Varying a nanobody against an S4 domain protein

The surface covered by this nanobody took in the end of a helix, the edge of a strand and neighboring loops, with an exposed phenylalanine among polar and charged side chains. It belonged to an RNA-binding S4 domain-containing protein from an Oscillospiraceae bacterium.

Target sequence: MKTNTVTISTEFIRLDAFLKLTGEAPSGGQAKTWIQSGRITVNGEVCFQRGKKLRPGDNVGIGEEKTINVGSE

Starting nanobody: QVQLVESGGGLVQAGGSLRLSCAASGRTSSIYGAGWFRQAPGKEREFVAVVSLSSGDSDYAHSVKGRFTISRDNAKNTVYLQMNSLKPEDTAVYYCAVLDLRKPPGVWAYWGQGTQVTVSS

Computed backbone of the complex, before any changes:
């Protein structure tokens, strides 16, 4: 499993926006599909909420391939 | 080894309501999410709604948000789709499907046979 950190400049970011920010989801439509199909975890738990607020210290799992940590600037 | 059986489809006039049921049987203890999809003639199958079986959190396709409600009854191993304010464009075969921890994330592990919903104008 690959692990990266991507920083945000705000207090939080929506899950769907974060997936676009990282470049993992090239469009909002793909981010939506991944979330709605259970491909995405937040802190180890499957998340179906596109608007889940992510903050520094949270981690996002994508399938079995990647984990991306949310960092601060 | 999970079987899904949809019921509740039928013919309804525009503006009407239907409630679909999806009963699960077999080895259901590792199922963590359930969803509804639909397929109209000549179109690709499309996502309708998903619900977490643990938290009850849900999400919907834009075309049905505000009109459809997905819910679950864990004691009965059953998932529902309440469909209100039905439109002719909602006409389709509706399928339920489930997410299972024994399958890769993002893979819909089991599917029902489908139930026909027809909305007349």

Every structure and outcome described here was computed, with designs judged at their predicted interface, and none was measured. Residues are numbered sequentially along each chain, without an antibody numbering scheme.

At the start, the nanobody's CDR1 loop touched target Val46, while CDR2 lay across target Gln36, Phe48, Gln49 and Arg50. CDR3 reached target Ser37, Phe48, Gly63 and Glu64. Each variant was made from the best design so far, called the working design, and compared with it.

The first variant, D57G in CDR2, increased predicted affinity. Binder Asp57 had rested against target Gln49, whereas glycine only grazed that residue and Phe48. Elsewhere, binder Tyr32 gained contact with target Phe48. The aspartate had formed no salt bridge, so removing it may have spared the cost of confining an unpaired charge. D57G entered the working design.

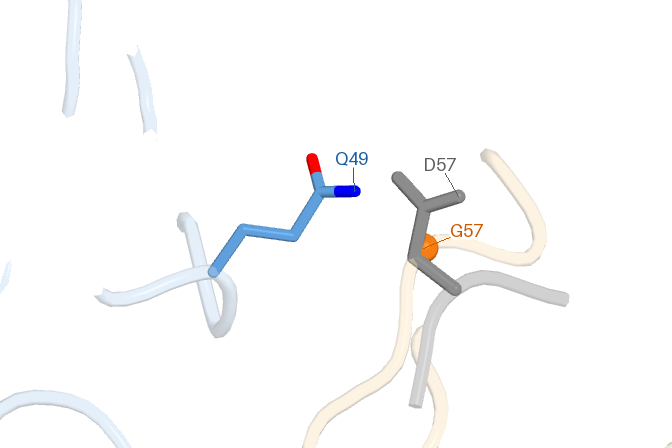
D57G is shown beside target Gln49, with the old side chain in gray, the new residue in orange and the target in blue. Each close-up shows one of several predicted models, with close polar atoms joined by dashes; the text follows the consensus of the predictions, so the two can differ.

P105I, in CDR3, was computed to be unfavorable. Isoleucine met the same target residues as proline, Gly63 and Glu64, while binder Val50 lost contact with target Gln36 and binder Leu99 with target Ser37. In this setting, replacing the rigid proline may have shifted the binder without finding new partners. The edit was set aside.

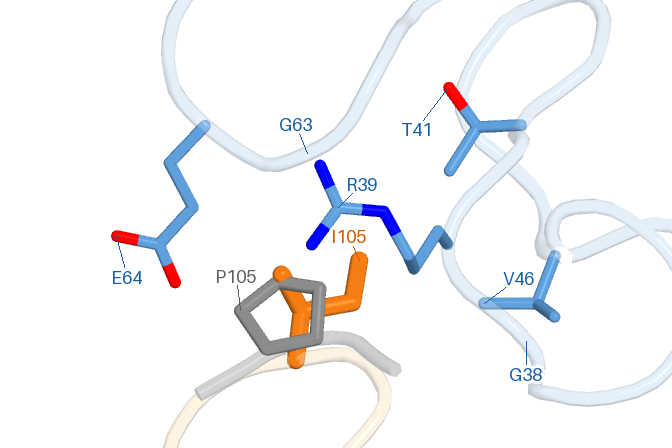
P105I is shown with target Gly38, Arg39, Thr41, Gly63 and Glu64.

Combining G33A in CDR1 with V51I and S58N in CDR2 raised predicted affinity. The added methyl group of binder Ala33 settled against the ring of target Phe48, while positions 51 and 58 stayed at the fringe of the interface. In CDR3, Gly106 gained a backbone-to-backbone hydrogen bond with target Gly38, and Trp108 bonded to the backbone of target Ser37. These gains apparently outweighed lost packing between binder Tyr32 and target Phe48, and between binder Val50 and Asp59 and target Gln36. All three edits were kept, though none could be credited alone.

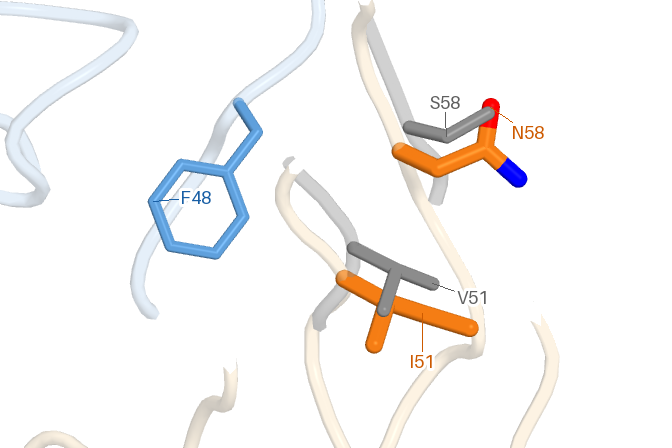
S58N and V51I are shown near target Phe48.

Y32R in CDR1, together with P105I in CDR3, was computed to be favorable. Binder Tyr32 had leaned on target Val46, and arginine found no consistent partner. Ile105, however, now stretched across target Arg39, Thr41, Gly63 and Glu64, and its backbone hydrogen-bonded to Glu64. Binder Pro104 also met target Glu64, while binder Asp59 and the backbone of Tyr60 gained contacts with target Gln36. Since P105I had fared poorly on its own, its value seemed to depend on Y32R, the intervening edits or both. The pair joined the working design.

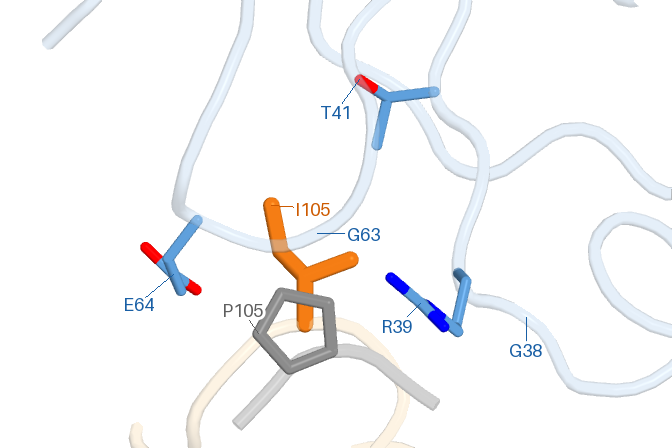
P105I is shown with target Gly38, Arg39, Thr41, Gly63 and Glu64.

Predicted affinity increased with S54V in CDR2 and L101S in CDR3. Binder Ser54 had hydrogen-bonded to target Glu45. Valine lay against that glutamate instead, and binder Arg32 now formed a salt bridge with it. Removing the hydroxyl may have freed the carboxylate for a charged partner. Position 101 had no lasting hold on the target with either side chain, so its share was unclear. Both edits were carried forward.

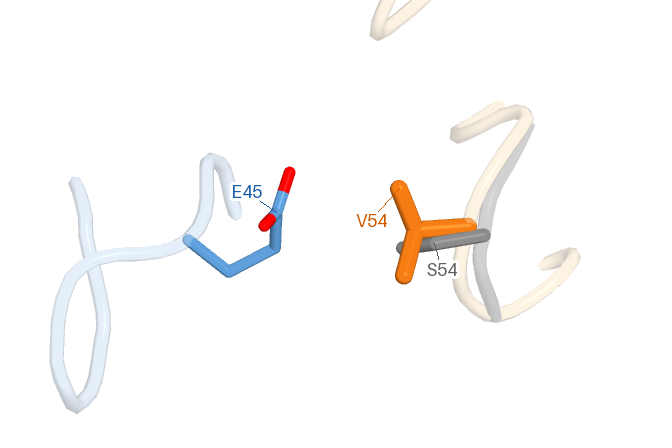
S54V is shown beside target Glu45.

The CDR3 pair L99I and G106K was computed to be strongly unfavorable. Like leucine, binder Ile99 only skimmed the target. Lys106 gave up the backbone hydrogen bond to target Gly38 and lay against target Arg39, bringing positive charges together. Binder Ile105 also lost packing with target Glu64, and Trp108 with target Ser37. A side chain at 106 may have prevented the close backbone approach that glycine allowed, though L99I could have contributed. Neither edit was kept.

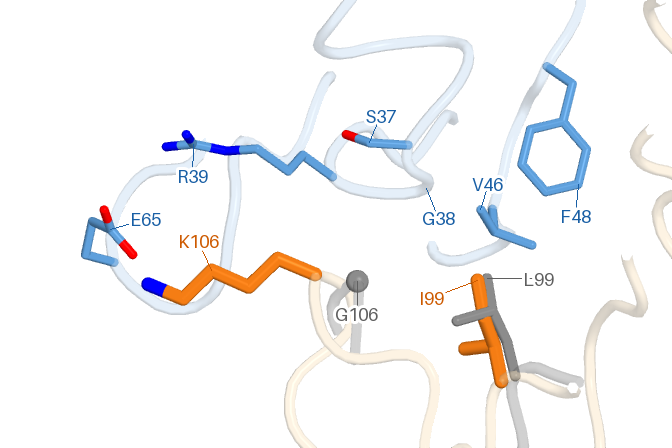
G106K and L99I are shown with target Ser37, Gly38, Arg39, Val46 and Phe48.

With I105N and W108F, both in CDR3, predicted affinity fell sharply. Binder Asn105 kept the backbone bond to target Glu64 but lost the broad packing of isoleucine. Phe108 still touched target Ser37, yet it lacked tryptophan's ring NH for bonding to that residue's backbone and no longer reached target Phe48. Binder Ser52 and Leu99 closed in on Phe48 without making up the difference. Either edit could have caused the drop, and both were discarded.

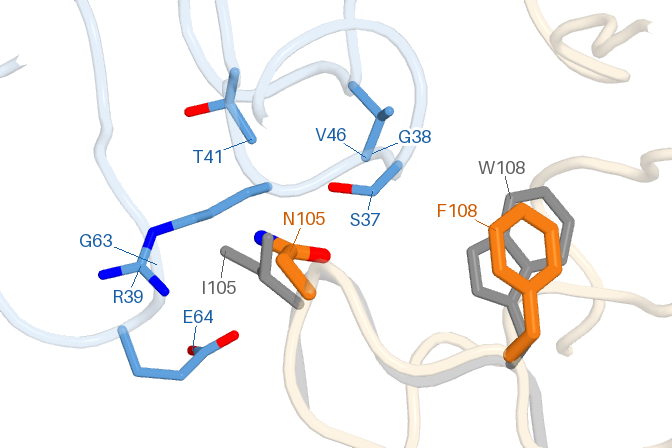
I105N and W108F are shown with target Ser37, Arg39, Thr41, Gly63 and Glu64.

A variant with R32Y in CDR1, I51L in CDR2 and L99F in CDR3 also brought a large decrease in predicted affinity. Binder Tyr32 returned to target Val46, giving up the salt bridge with Glu45, and Leu51 lost a faint contact with target Phe48. The larger Phe99 pressed against target Ser37, Gly38 and Phe48, but binder Val54 came away from target Glu45 and Ile105 from target Thr41. Extra bulk in the middle apparently did not repay the losses at the edges. The working design stayed as it was.

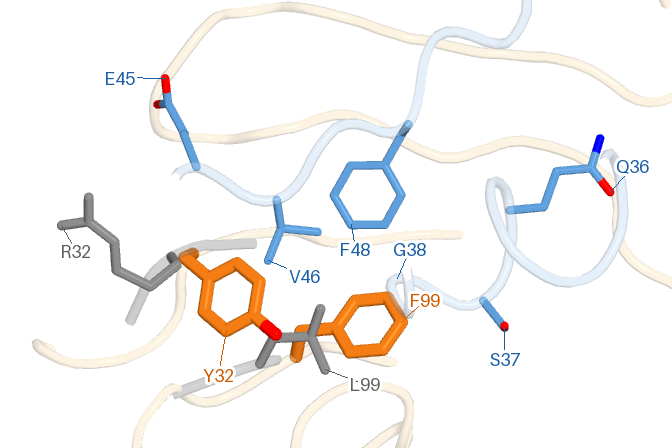
L99F and R32Y are shown with target Ser37, Gly38, Glu45, Val46 and Phe48.

S52I and V54K, close together in CDR2, were computed to be highly unfavorable. Binder Ser52 had only brushed target Val46 and Phe48, and isoleucine sat firmly against both. Lysine might have been expected to pair with target Glu45, but it made no stable contact, and valine's packing there was lost. That loss or crowding at position 52 could explain the result. Both edits were dropped.

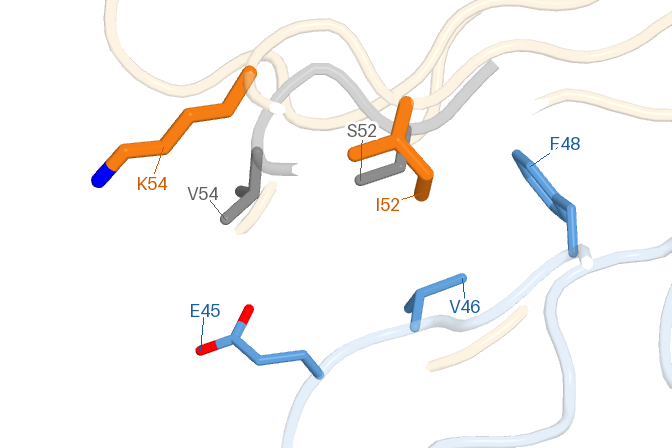
S52I and V54K are shown with target Glu45, Val46 and Phe48.

V50I, a conservative edit in CDR2, lowered predicted affinity steeply. Isoleucine retained valine's contact with target Phe48 and added one with Gln36, while binder Leu99 gained contact with target Val46. These contacts did not explain the decrease, although a tight space might not tolerate an extra carbon. Val50 remained.

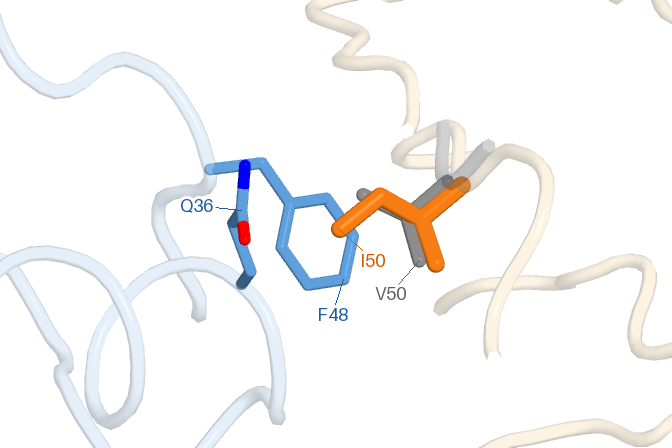
V50I is shown with target Gln36 and Phe48.

The combination of R32H in CDR1 and N58Q in CDR2 was computed to be unfavorable. Binder His32, shorter than arginine and usually neutral, touched target Val46 and lost the salt bridge to Glu45. Gln58 skimmed target Phe48 and Gln49 just as asparagine had. The missing charge pair was therefore the likelier cause, and neither edit was adopted.

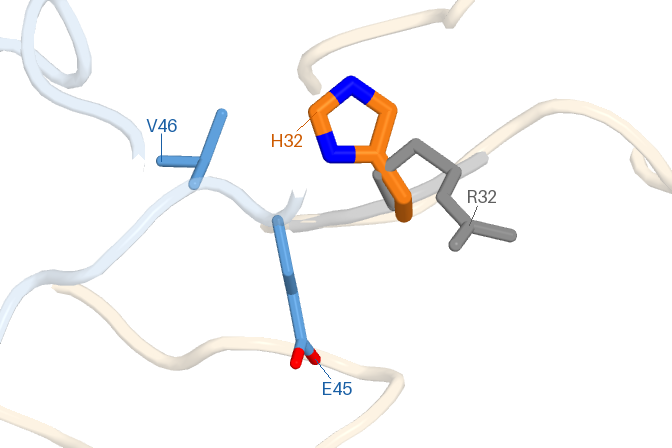
R32H is shown with target Glu45 and Val46.

D59W in CDR2 caused a large drop in predicted affinity. Binder Asp59 had made a hydrogen bond to target Gln36 and a salt bridge to Arg50. With tryptophan, the complex could not be modelled reliably, so no new contacts could be assigned. A bulky neutral ring could not have supplied the same charge pairing, and the aspartate stayed.

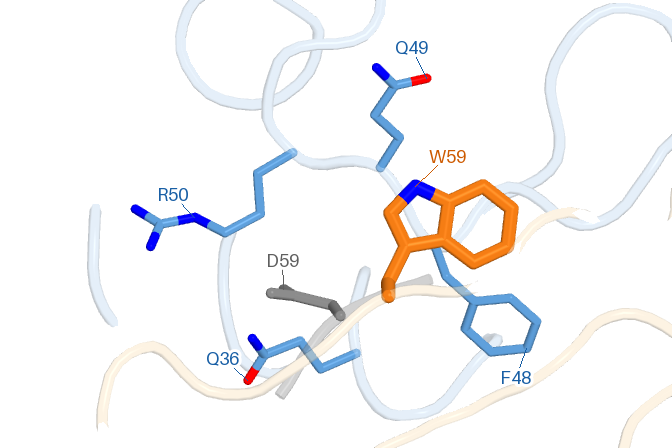
D59W is shown with target Gln36, Phe48, Gln49 and Arg50.

Predicted affinity decreased greatly when P104H and G106I were placed in CDR3. Binder His104 kept only a trace of proline's contact with target Glu64. Ile106 lay against target Arg39 and, like lysine earlier, lost the backbone bond to Gly38. Between them, Ile105 lost its contacts with target Thr41 and Gly63 and its backbone bond to Glu64. The loop's fit probably depended on the shape allowed by proline, glycine or both, and the edits were rejected.

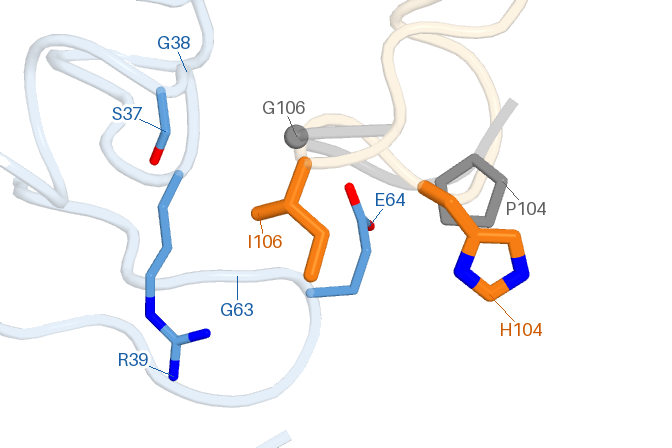
G106I and P104H are shown with target Gly38, Arg39, Gly63 and Glu64.

S52R in CDR2 was computed to be very unfavorable. The small binder serine had sat just at the edge of target Val46 and Phe48, and with arginine the nanobody had no dependable placement on the target. Together with the variant carrying S52I, this suggested little room for a large side chain there. Ser52 was retained.

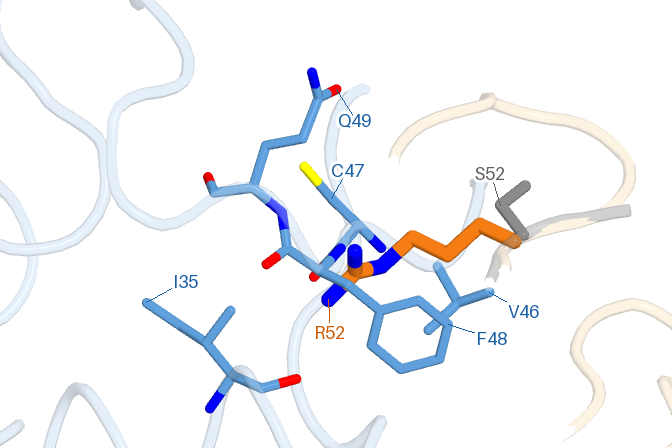
S52R, laid onto the earlier design's pose, is shown with target Ile35, Val46, Cys47, Phe48 and Gln49.

With D59T in CDR2, predicted affinity dropped substantially. Binder Thr59 touched target Gln36 and Phe48 but made neither the hydrogen bond to Gln36 nor the salt bridge to Arg50. A like-charge approach between binder Lys65 and target Arg50 disappeared, evidently without compensating. Because a small replacement had now fared badly as well as a large one, the carboxylate itself seemed to matter. The edit was not kept.

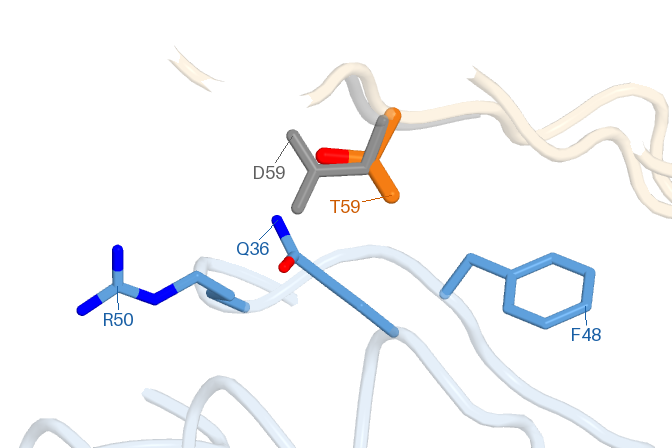
D59T is shown with target Gln36, Phe48 and Arg50.

K103R in CDR3 left predicted affinity essentially unchanged. Neither lysine nor arginine engaged the target consistently, so the edit exchanged similar positive charges away from the contact surface. The working design kept Lys103.

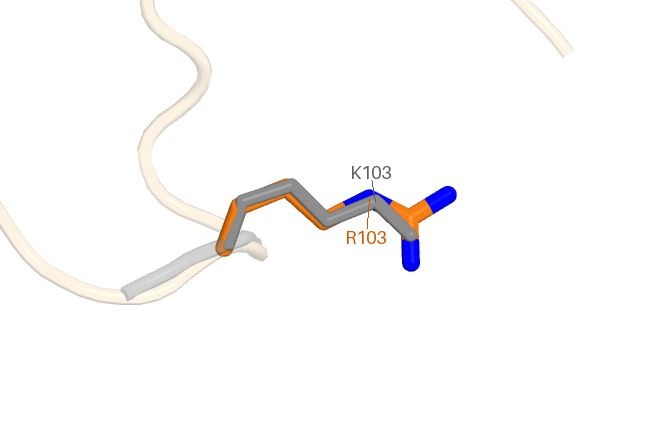
K103R is shown with no target residue close enough to be drawn.

S52R in CDR2 with G106R in CDR3 was computed to be strongly unfavorable. Binder Ser52 had lightly touched target Val46 and Phe48, and Gly106 had bonded to the backbone of target Gly38, but the variant gave no trustworthy arrangement to compare. S52R had done the same alone, so little could be concluded about G106R. Both were discarded.

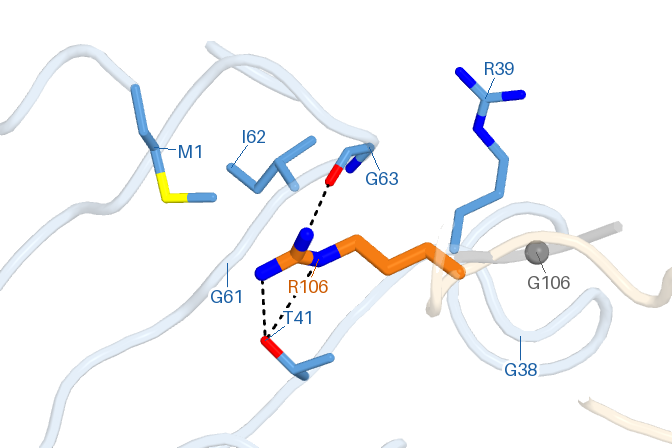
G106R is shown with target Gly38, Arg39, Thr41, Gly61, Ile62 and Gly63.

The best design overall was the one reached with S54V and L101S. It carried Y32R, G33A, V51I, S54V, D57G, S58N, L101S and P105I. Its predicted affinity was far higher than that of the starting nanobody, and its interface was modelled with confidence.

Final nanobody: QVQLVESGGGLVQAGGSLRLSCAASGRTSSIRAAGWFRQAPGKEREFVAVISLVSGGNDYAHSVKGRFTISRDNAKNTVYLQMNSLKPEDTAVYYCAVLDSRKPIGVWAYWGQGTQVTVSS

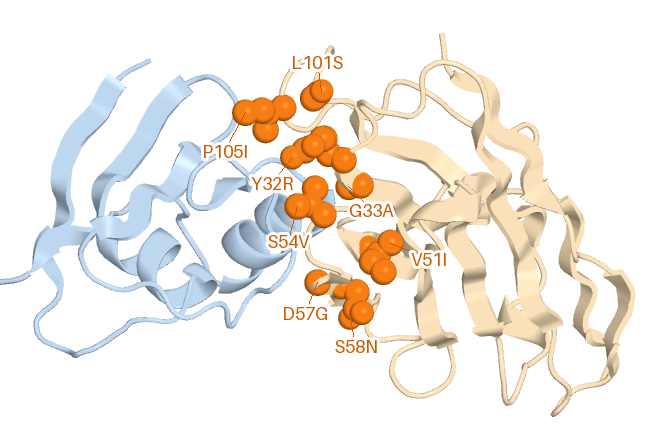
The final complex is shown with the target in pale blue, the binder in pale orange and the side chains that differ from the start as orange spheres.

Against this target, the predictions favored modest side chains around the exposed ring of Phe48, namely binder Ala33, Val50 and Ser52, with charge pairs nearby. The clearest requirement was Asp59, which served both target Gln36 and Arg50, while framework Phe47 and the backbone of Tyr60 also held Gln36. Target Glu45 was best met by a long positive side chain at binder position 32 and a small nonpolar one at 54. At position 57, glycine was preferred to aspartate.

In CDR3, the predictions favored Pro104 against target Glu64, a nonpolar Ile105 spanning target Arg39, Thr41, Gly63 and Glu64, Gly106 for backbone pairing with target Gly38, and Trp108 for bonding to target Ser37. These preferences came from combined edits, and isoleucine appeared useful only after other changes. The computed results argued against enlarging positions 50, 52 or 106, removing either salt bridge, and adding bulk merely to touch more of the target, since several variants gained contact with Phe48 and still lost predicted affinity.